Scientist: The target is a winged helix DNA-binding protein from Bacteroidota: MNDSICLMKDVLKAFNEFEKSLLKVHSLSLNEAMLLCMLGEYGKGKGHLSASEIAEITGFTASHTSKVLRSAESRNWISRSLCDQDRRKMHFELTPAGLNKLKQLKGTPVEVPELLKKLL

The starting design is an antibody Fv: VH: QVQLVQSGAEVKKPGASVKVSCKASGYTFTDYMMNWMRQAPGQGLEWMGWIVTDDGKTTYADKFQGRVTFTLDTSISTAYMELSRLRSDDTAVYYCARSEEWLIDAAYWGQGTLVTVSS VL: DVVMTQSPLSLPVTLGQPASISCRSSQSLVSSFGNNRLHWYLQKPGQSPQLLIYLASDRFSGVPDRFSGSGSGTDFTLKISRVEAEDVGVYYCMQSLELPYTFGQGTKLEIK

Backbone model:
Amino acid sequence: MNDSICLMKDVLKAFNEFEKSLLKVHSLSLNEAMLLCMLGEYGKGKGHLSASEIAEITGFTASHTSKVLRSAESRNWISRSLCDQDRRKMHFELTPAGLNKLKQLKGTPVEVPELLKKLL
Amino acid sequence: QVQLVQSGAEVKKPGASVKVSCKASGYTFTDYMMNWMRQAPGQGLEWMGWIVTDDGKTTYADKFQGRVTFTLDTSISTAYMELSRLRSDDTAVYYCARSEEWLIDAAYWGQGTLVTVSS
Amino acid sequence: DVVMTQSPLSLPVTLGQPASISCRSSQSLVSSFGNNRLHWYLQKPGQSPQLLIYLASDRFSGVPDRFSGSGSGTDFTLKISRVEAEDVGVYYCMQSLELPYTFGQGTKLEIK
């Protein structure tokens, strides 16, 4: 038995508690919230990111990135476009609804469990 | 052109309430949140809070919690700030300010509304 | 609350000469994504504040390139390469990392 794996129980519980609170107060998952924050913070001067840039920044797999993007798009928080005329890459940016959702997250913060506070 | 036009100056007595309006034009009102700030005479700027214009959710600075209320009338693209139980130290110029993007919370400002609280 | 401290509070400058204004915060203003949530405003006499610089160093639309911002963490500087008569007013730094948003005390720039 690997003791480090078993010790992850409390960490996983803390993440689950945080996400449950996030869903209850703001009706979005942690991954969706992270995506919106990222698009907001990296929007400086550009206002958009490609799926590959999002995956690189988050460490998500391409498959996981695609799932989070589809979920946020279905919620009308992000939109996609072909920014470069010679490229087939999709770029993503916040909609006004996504920007407003970010402000709601900042204005009504969800409490971070004590275990996670030690890491932040 | 983005324009925020505020209601005129007001003189109030201690204990009264004041409601300042901020009428927006030149953009889609519900796309951008609205901040409220104030500036006492000869003093610096103070953030009072914001309202999210698409759903009306508010966030107030703790100092004003319980005395300030932000509201909207989206049909006329107008935001309101109401401050109750006024004191002499609430004498200030009150400003509305519109966000531009996540990273810019107060890009465009109204002309300001002087509220004078005197006995 | 994050305390923002400006220096100098009064800045007389000869027309055409450079000016420099310092802003210091009581804690780091760097977001978890690396953005310095520090902004500069100018309030000209009788006017409302106007945004000059956001995120420590980015000029807002329409701001002349003689204005530049620099710094990171807790120490920030606004520079005017050549002061013009229209630059007279009170300069404020503002942090937007933590609520409540807070402003520096202001630096009054005047032509001597």

How does it sit?

Colleague: Numbering sequentially along each chain, the heavy loops cover the target's helix from P96 to G107. Light CDR1 surrounds target E41, light CDR3 meets target K106, and heavy W102 reaches both. All structures and changes in binding here are predictions rather than measurements.

Scientist: What does the substitution light D58E do?

Colleague: It ranks better and becomes the current lead. This CDR2 residue keeps its salt bridge to target K44 and now also rests against it, plausibly through glutamate's extra reach. Light Y54 and S57 gain hydrogen bonds to target K46 and K44 respectively, while light F33 loses contact with target Y42.

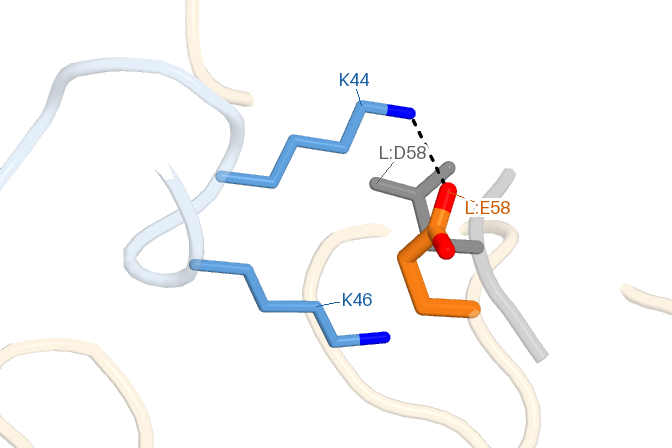
Light D58E beside target K44 and K46, with the old side chain gray, the new one orange and target residues blue. In every panel, a dashed line is a polar contact in that particular model; a bond that most other predictions lack is treated as absent in the text.

Scientist: And adding heavy S99D + light L55N?

Colleague: The pair outperforms the current lead in silico and is kept. Heavy S99, in CDR3, has no stable partner, whereas aspartate lies against target K103 and forms a salt bridge. Light N55 gives up most of leucine's contact with target K44, and the two recently gained hydrogen bonds disappear. The new charge pair may outweigh those losses, but neither substitution is tested alone.

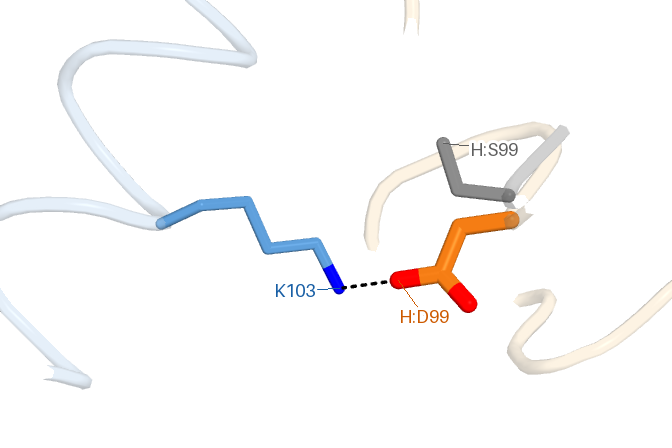
Heavy S99D with target K103.

Scientist: How about heavy W50Q + D105Q?

Colleague: That ranks far worse. In the current lead, heavy W50 lies across target K103, K106 and G107, and heavy D105 pairs with that K103's charge. The variant cannot be placed reliably, so blaming the lost ring and charge is an inference.

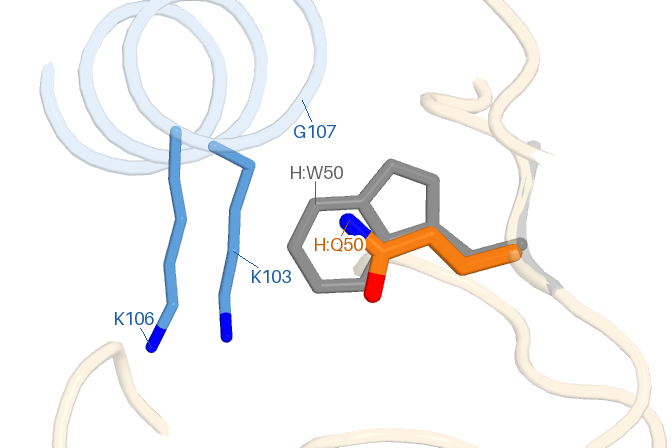
Heavy W50Q laid onto the earlier design's pose, with target K103, K106 and G107.

Scientist: What happens with light F33W?

Colleague: It underperforms heavily in silico. The CDR1 phenylalanine nestles against target C37, M38, E41 and Y42. Tryptophan yields no trustworthy pose, perhaps because its double ring is too large for that patch.

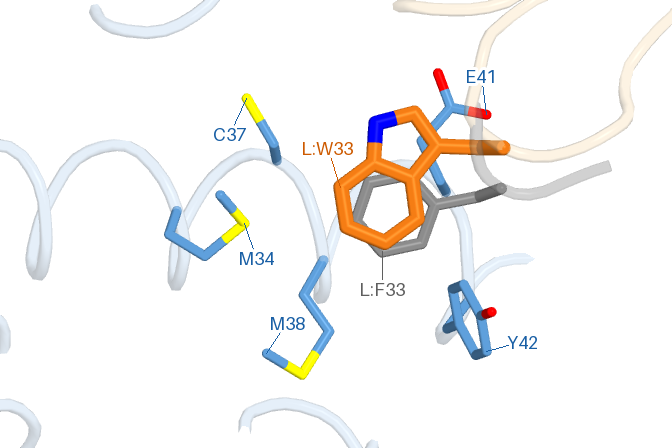
Light F33W with target M34, C37, M38, E41 and Y42.

Scientist: And heavy L103Q + light S31R?

Colleague: This trial ranks much worse. Beforehand, heavy L103 touches target E41 and K44, and light S31 hydrogen-bonds to the same glutamate. Arginine could complement its charge but may crowd the site, while glutamine replaces a hydrophobic contact. Without a dependable pose, the cause stays open.

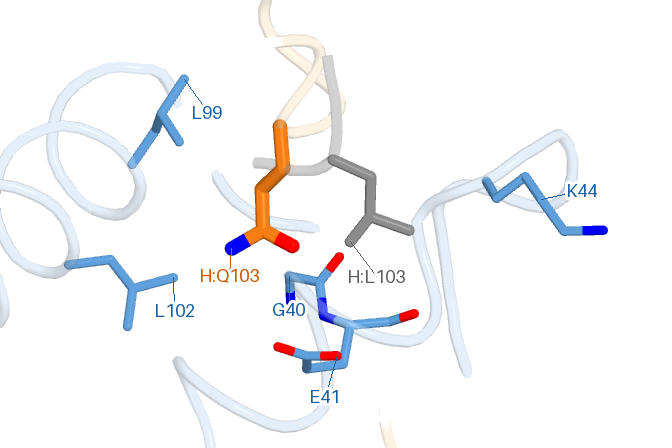
Heavy L103Q laid onto the earlier design's pose, with target G40, E41, K44, L99 and L102.

Scientist: Where does heavy V52I + light E58D land?

Colleague: It ranks better, and both substitutions carry forward. In heavy CDR2, isoleucine keeps valine's contacts with target N100 and Q104 and adds K103, so its extra carbon may fill space along the helix. Light 58, back to aspartate, now only grazes target K44. Their contributions cannot be separated.

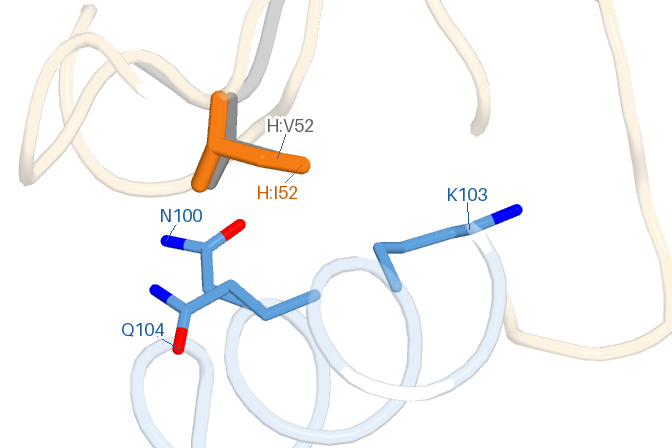
Heavy V52I with target N100, K103 and Q104.

Scientist: What about heavy I52V + D54A?

Colleague: In silico, it underperforms the current lead. Valine retains only target N100 of isoleucine's three partners. Alanine loses aspartate's hydrogen bond to that asparagine and most of its packing. Either loss could matter.

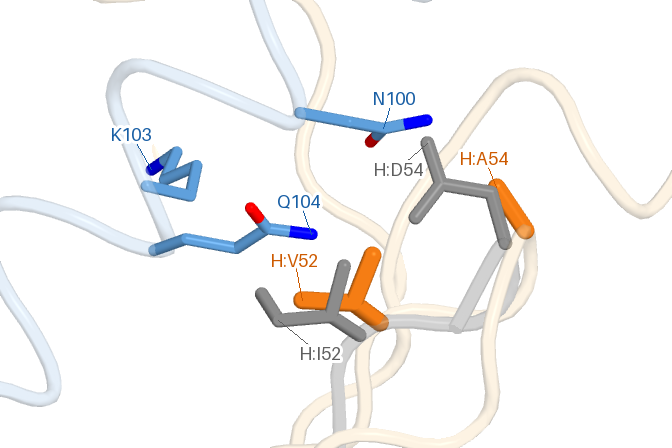
Heavy I52V + D54A with target N100, K103 and Q104.

Scientist: And heavy I52V + light R37H?

Colleague: It ranks about level, so the current lead stays. Valine loses target K103. Histidine trades arginine's salt bridge with target E41 for a hydrogen bond, but also removes a positive charge near target K106. These effects may cancel, or each may be small.

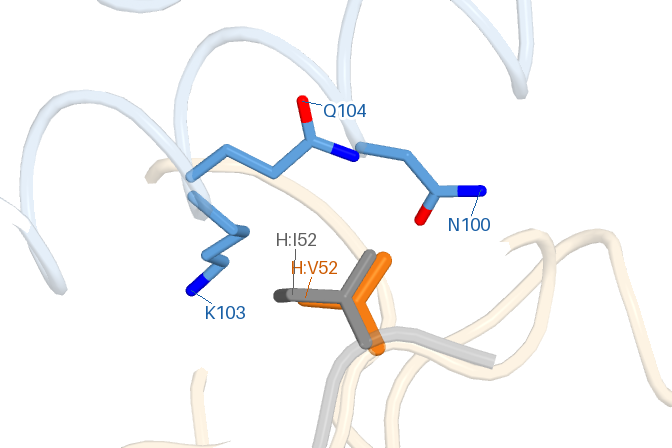
Heavy I52V with target N100, K103 and Q104.

Scientist: How does heavy I52D + D55T fare?

Colleague: It ranks far worse. Aspartate puts a charge where isoleucine sits against the target helix, and threonine replaces a hydrogen-bond partner of target Q104. Burying that charge could be costly, though the pose is too uncertain to tell.

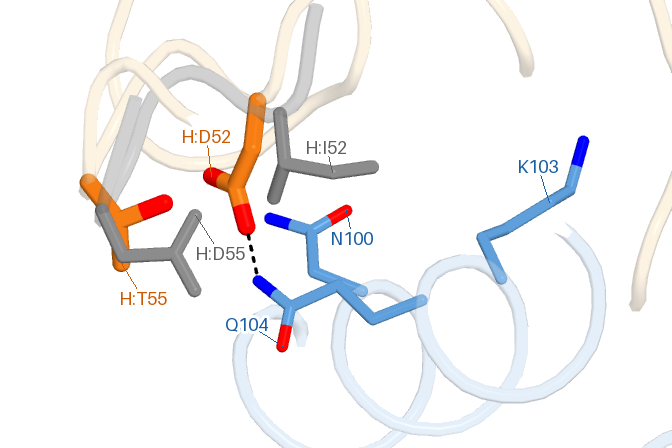
Heavy I52D + D55T with target N100, K103 and Q104.

Scientist: What comes of heavy T30E + K57T?

Colleague: The ranking is essentially unchanged, and neither is kept. Heavy 30 hydrogen-bonds to target N100 through its backbone, which glutamate preserves. Heavy K57 only brushes target V25, H26 and Q104, and threonine similarly skims target Q104 and T108. Both side chains seem peripheral.

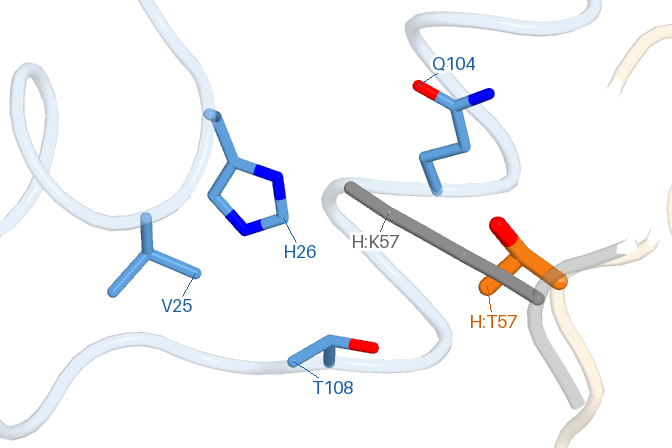
Heavy K57T with target V25, H26, Q104 and T108.

Scientist: And heavy D99M + L103Y?

Colleague: That underperforms by a wide margin in silico. Methionine loses the salt bridge to target K103 and finds no lasting contact, while heavy 103 moves from target E41 to target L99. Heavy W102 also loses target E41, and heavy T30 its hydrogen bond. New salt bridges from heavy E100 and E101 to target K103 and K106 apparently cannot compensate.

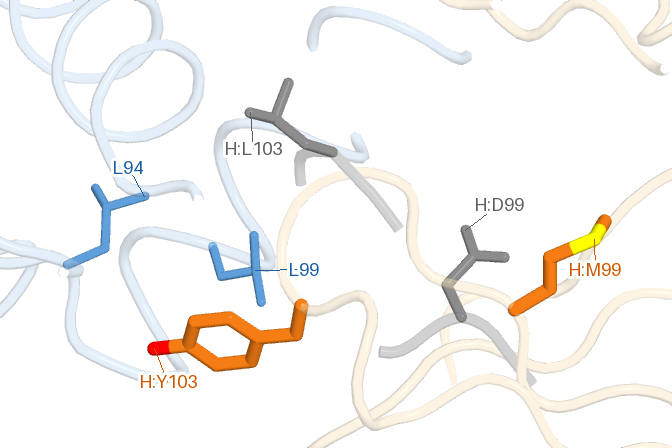
Heavy D99M + L103Y with target L94 and L99, the old binder laid onto the new pose.

Scientist: What does heavy E101S change?

Colleague: It roughly ties with the current lead, which stays. This CDR3 glutamate hardly reaches target L99, and serine only grazes target L99 and K103, so there seems little to lose or gain.

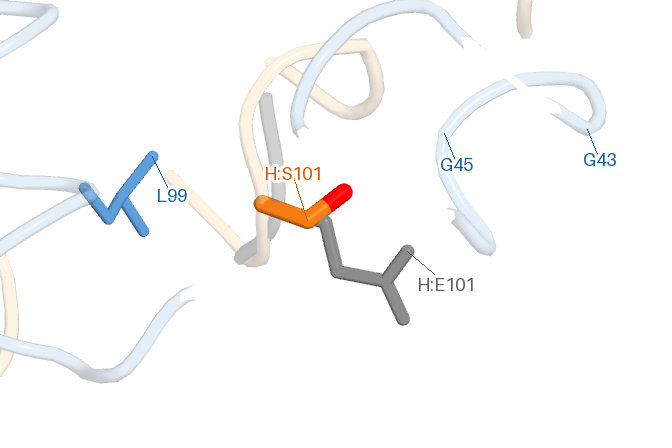
Heavy E101S with target G43, G45 and L99.

Scientist: How about heavy L103Y + light F33L?

Colleague: The pair ranks worse. Tyrosine leaves target E41 to lie against target G43 and K44, hydrogen-bonding to the glycine's backbone. Light L33 keeps target M38 and E41 but loses C37 and Y42. Leucine may underfill that patch, although tyrosine could share the blame.

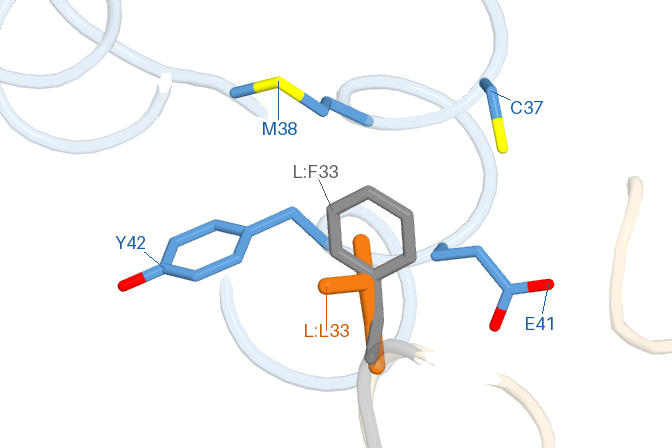
Light F33L with target C37, M38, E41 and Y42.

Scientist: And heavy W102Y + light N35L?

Colleague: It underperforms sharply in silico. Tyrosine keeps target G40, L102 and K103 but loses E41, L99 and K106. Light N35 hydrogen-bonds to both the backbone and side chain of target E41, whereas leucine rests against target K44. Light R37 loses its salt bridge too, suggesting that the network around that glutamate unravels.

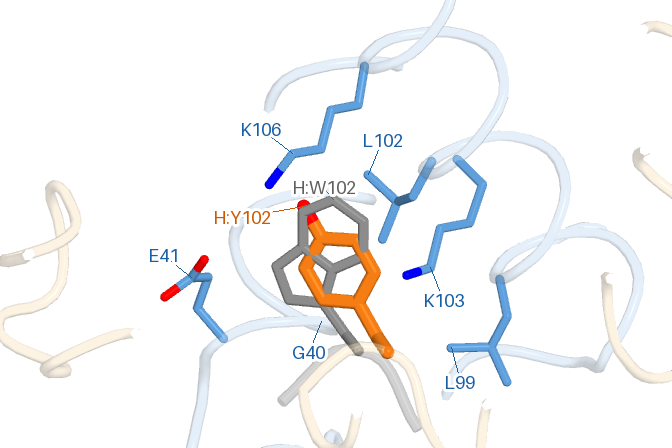
Heavy W102Y with target G40, E41, L99, L102, K103 and K106.

Scientist: Which design ranks best overall?

Colleague: The one carrying heavy V52I + heavy S99D + light L55N: VH: QVQLVQSGAEVKKPGASVKVSCKASGYTFTDYMMNWMRQAPGQGLEWMGWIITDDGKTTYADKFQGRVTFTLDTSISTAYMELSRLRSDDTAVYYCARDEEWLIDAAYWGQGTLVTVSS VL: DVVMTQSPLSLPVTLGQPASISCRSSQSLVSSFGNNRLHWYLQKPGQSPQLLIYNASDRFSGVPDRFSGSGSGTDFTLKISRVEAEDVGVYYCMQSLELPYTFGQGTKLEIK

It ranks far better than the start, with a confidently predicted interface.

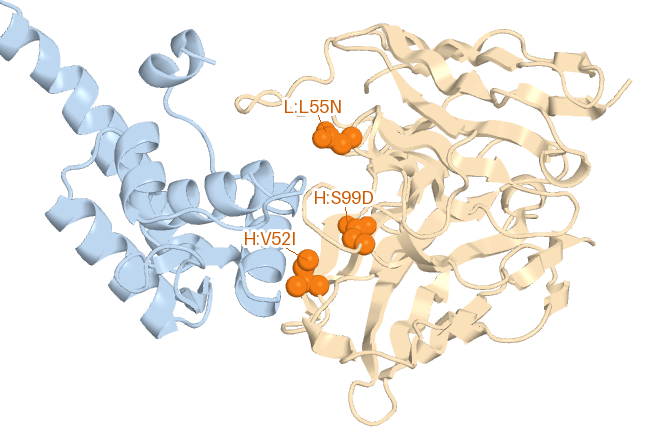
The final complex, target pale blue and binder pale orange, with side chains that differ from the start as orange spheres.

Scientist: So what does this target want from a binder?

Colleague: The predictions favor surrounding target K103 with acids at heavy 99 and 105, broad tryptophan rings at heavy 50 and 102, and a branched hydrophobic residue at heavy 52. They favor hydrogen-bond partners for target E41 at light 31, 35 and 37, and for target N100 and Q104 at heavy 54 and 55. Phenylalanine suits light 33, and leucine heavy 103, while heavy 30, 57 and 101 appear tolerant.

Much of this is inferred from paired substitutions. With that caution, the predictions argue against enlarging light 33, charging heavy 52, shrinking either tryptophan, or stripping the polar partners from target E41 and K103.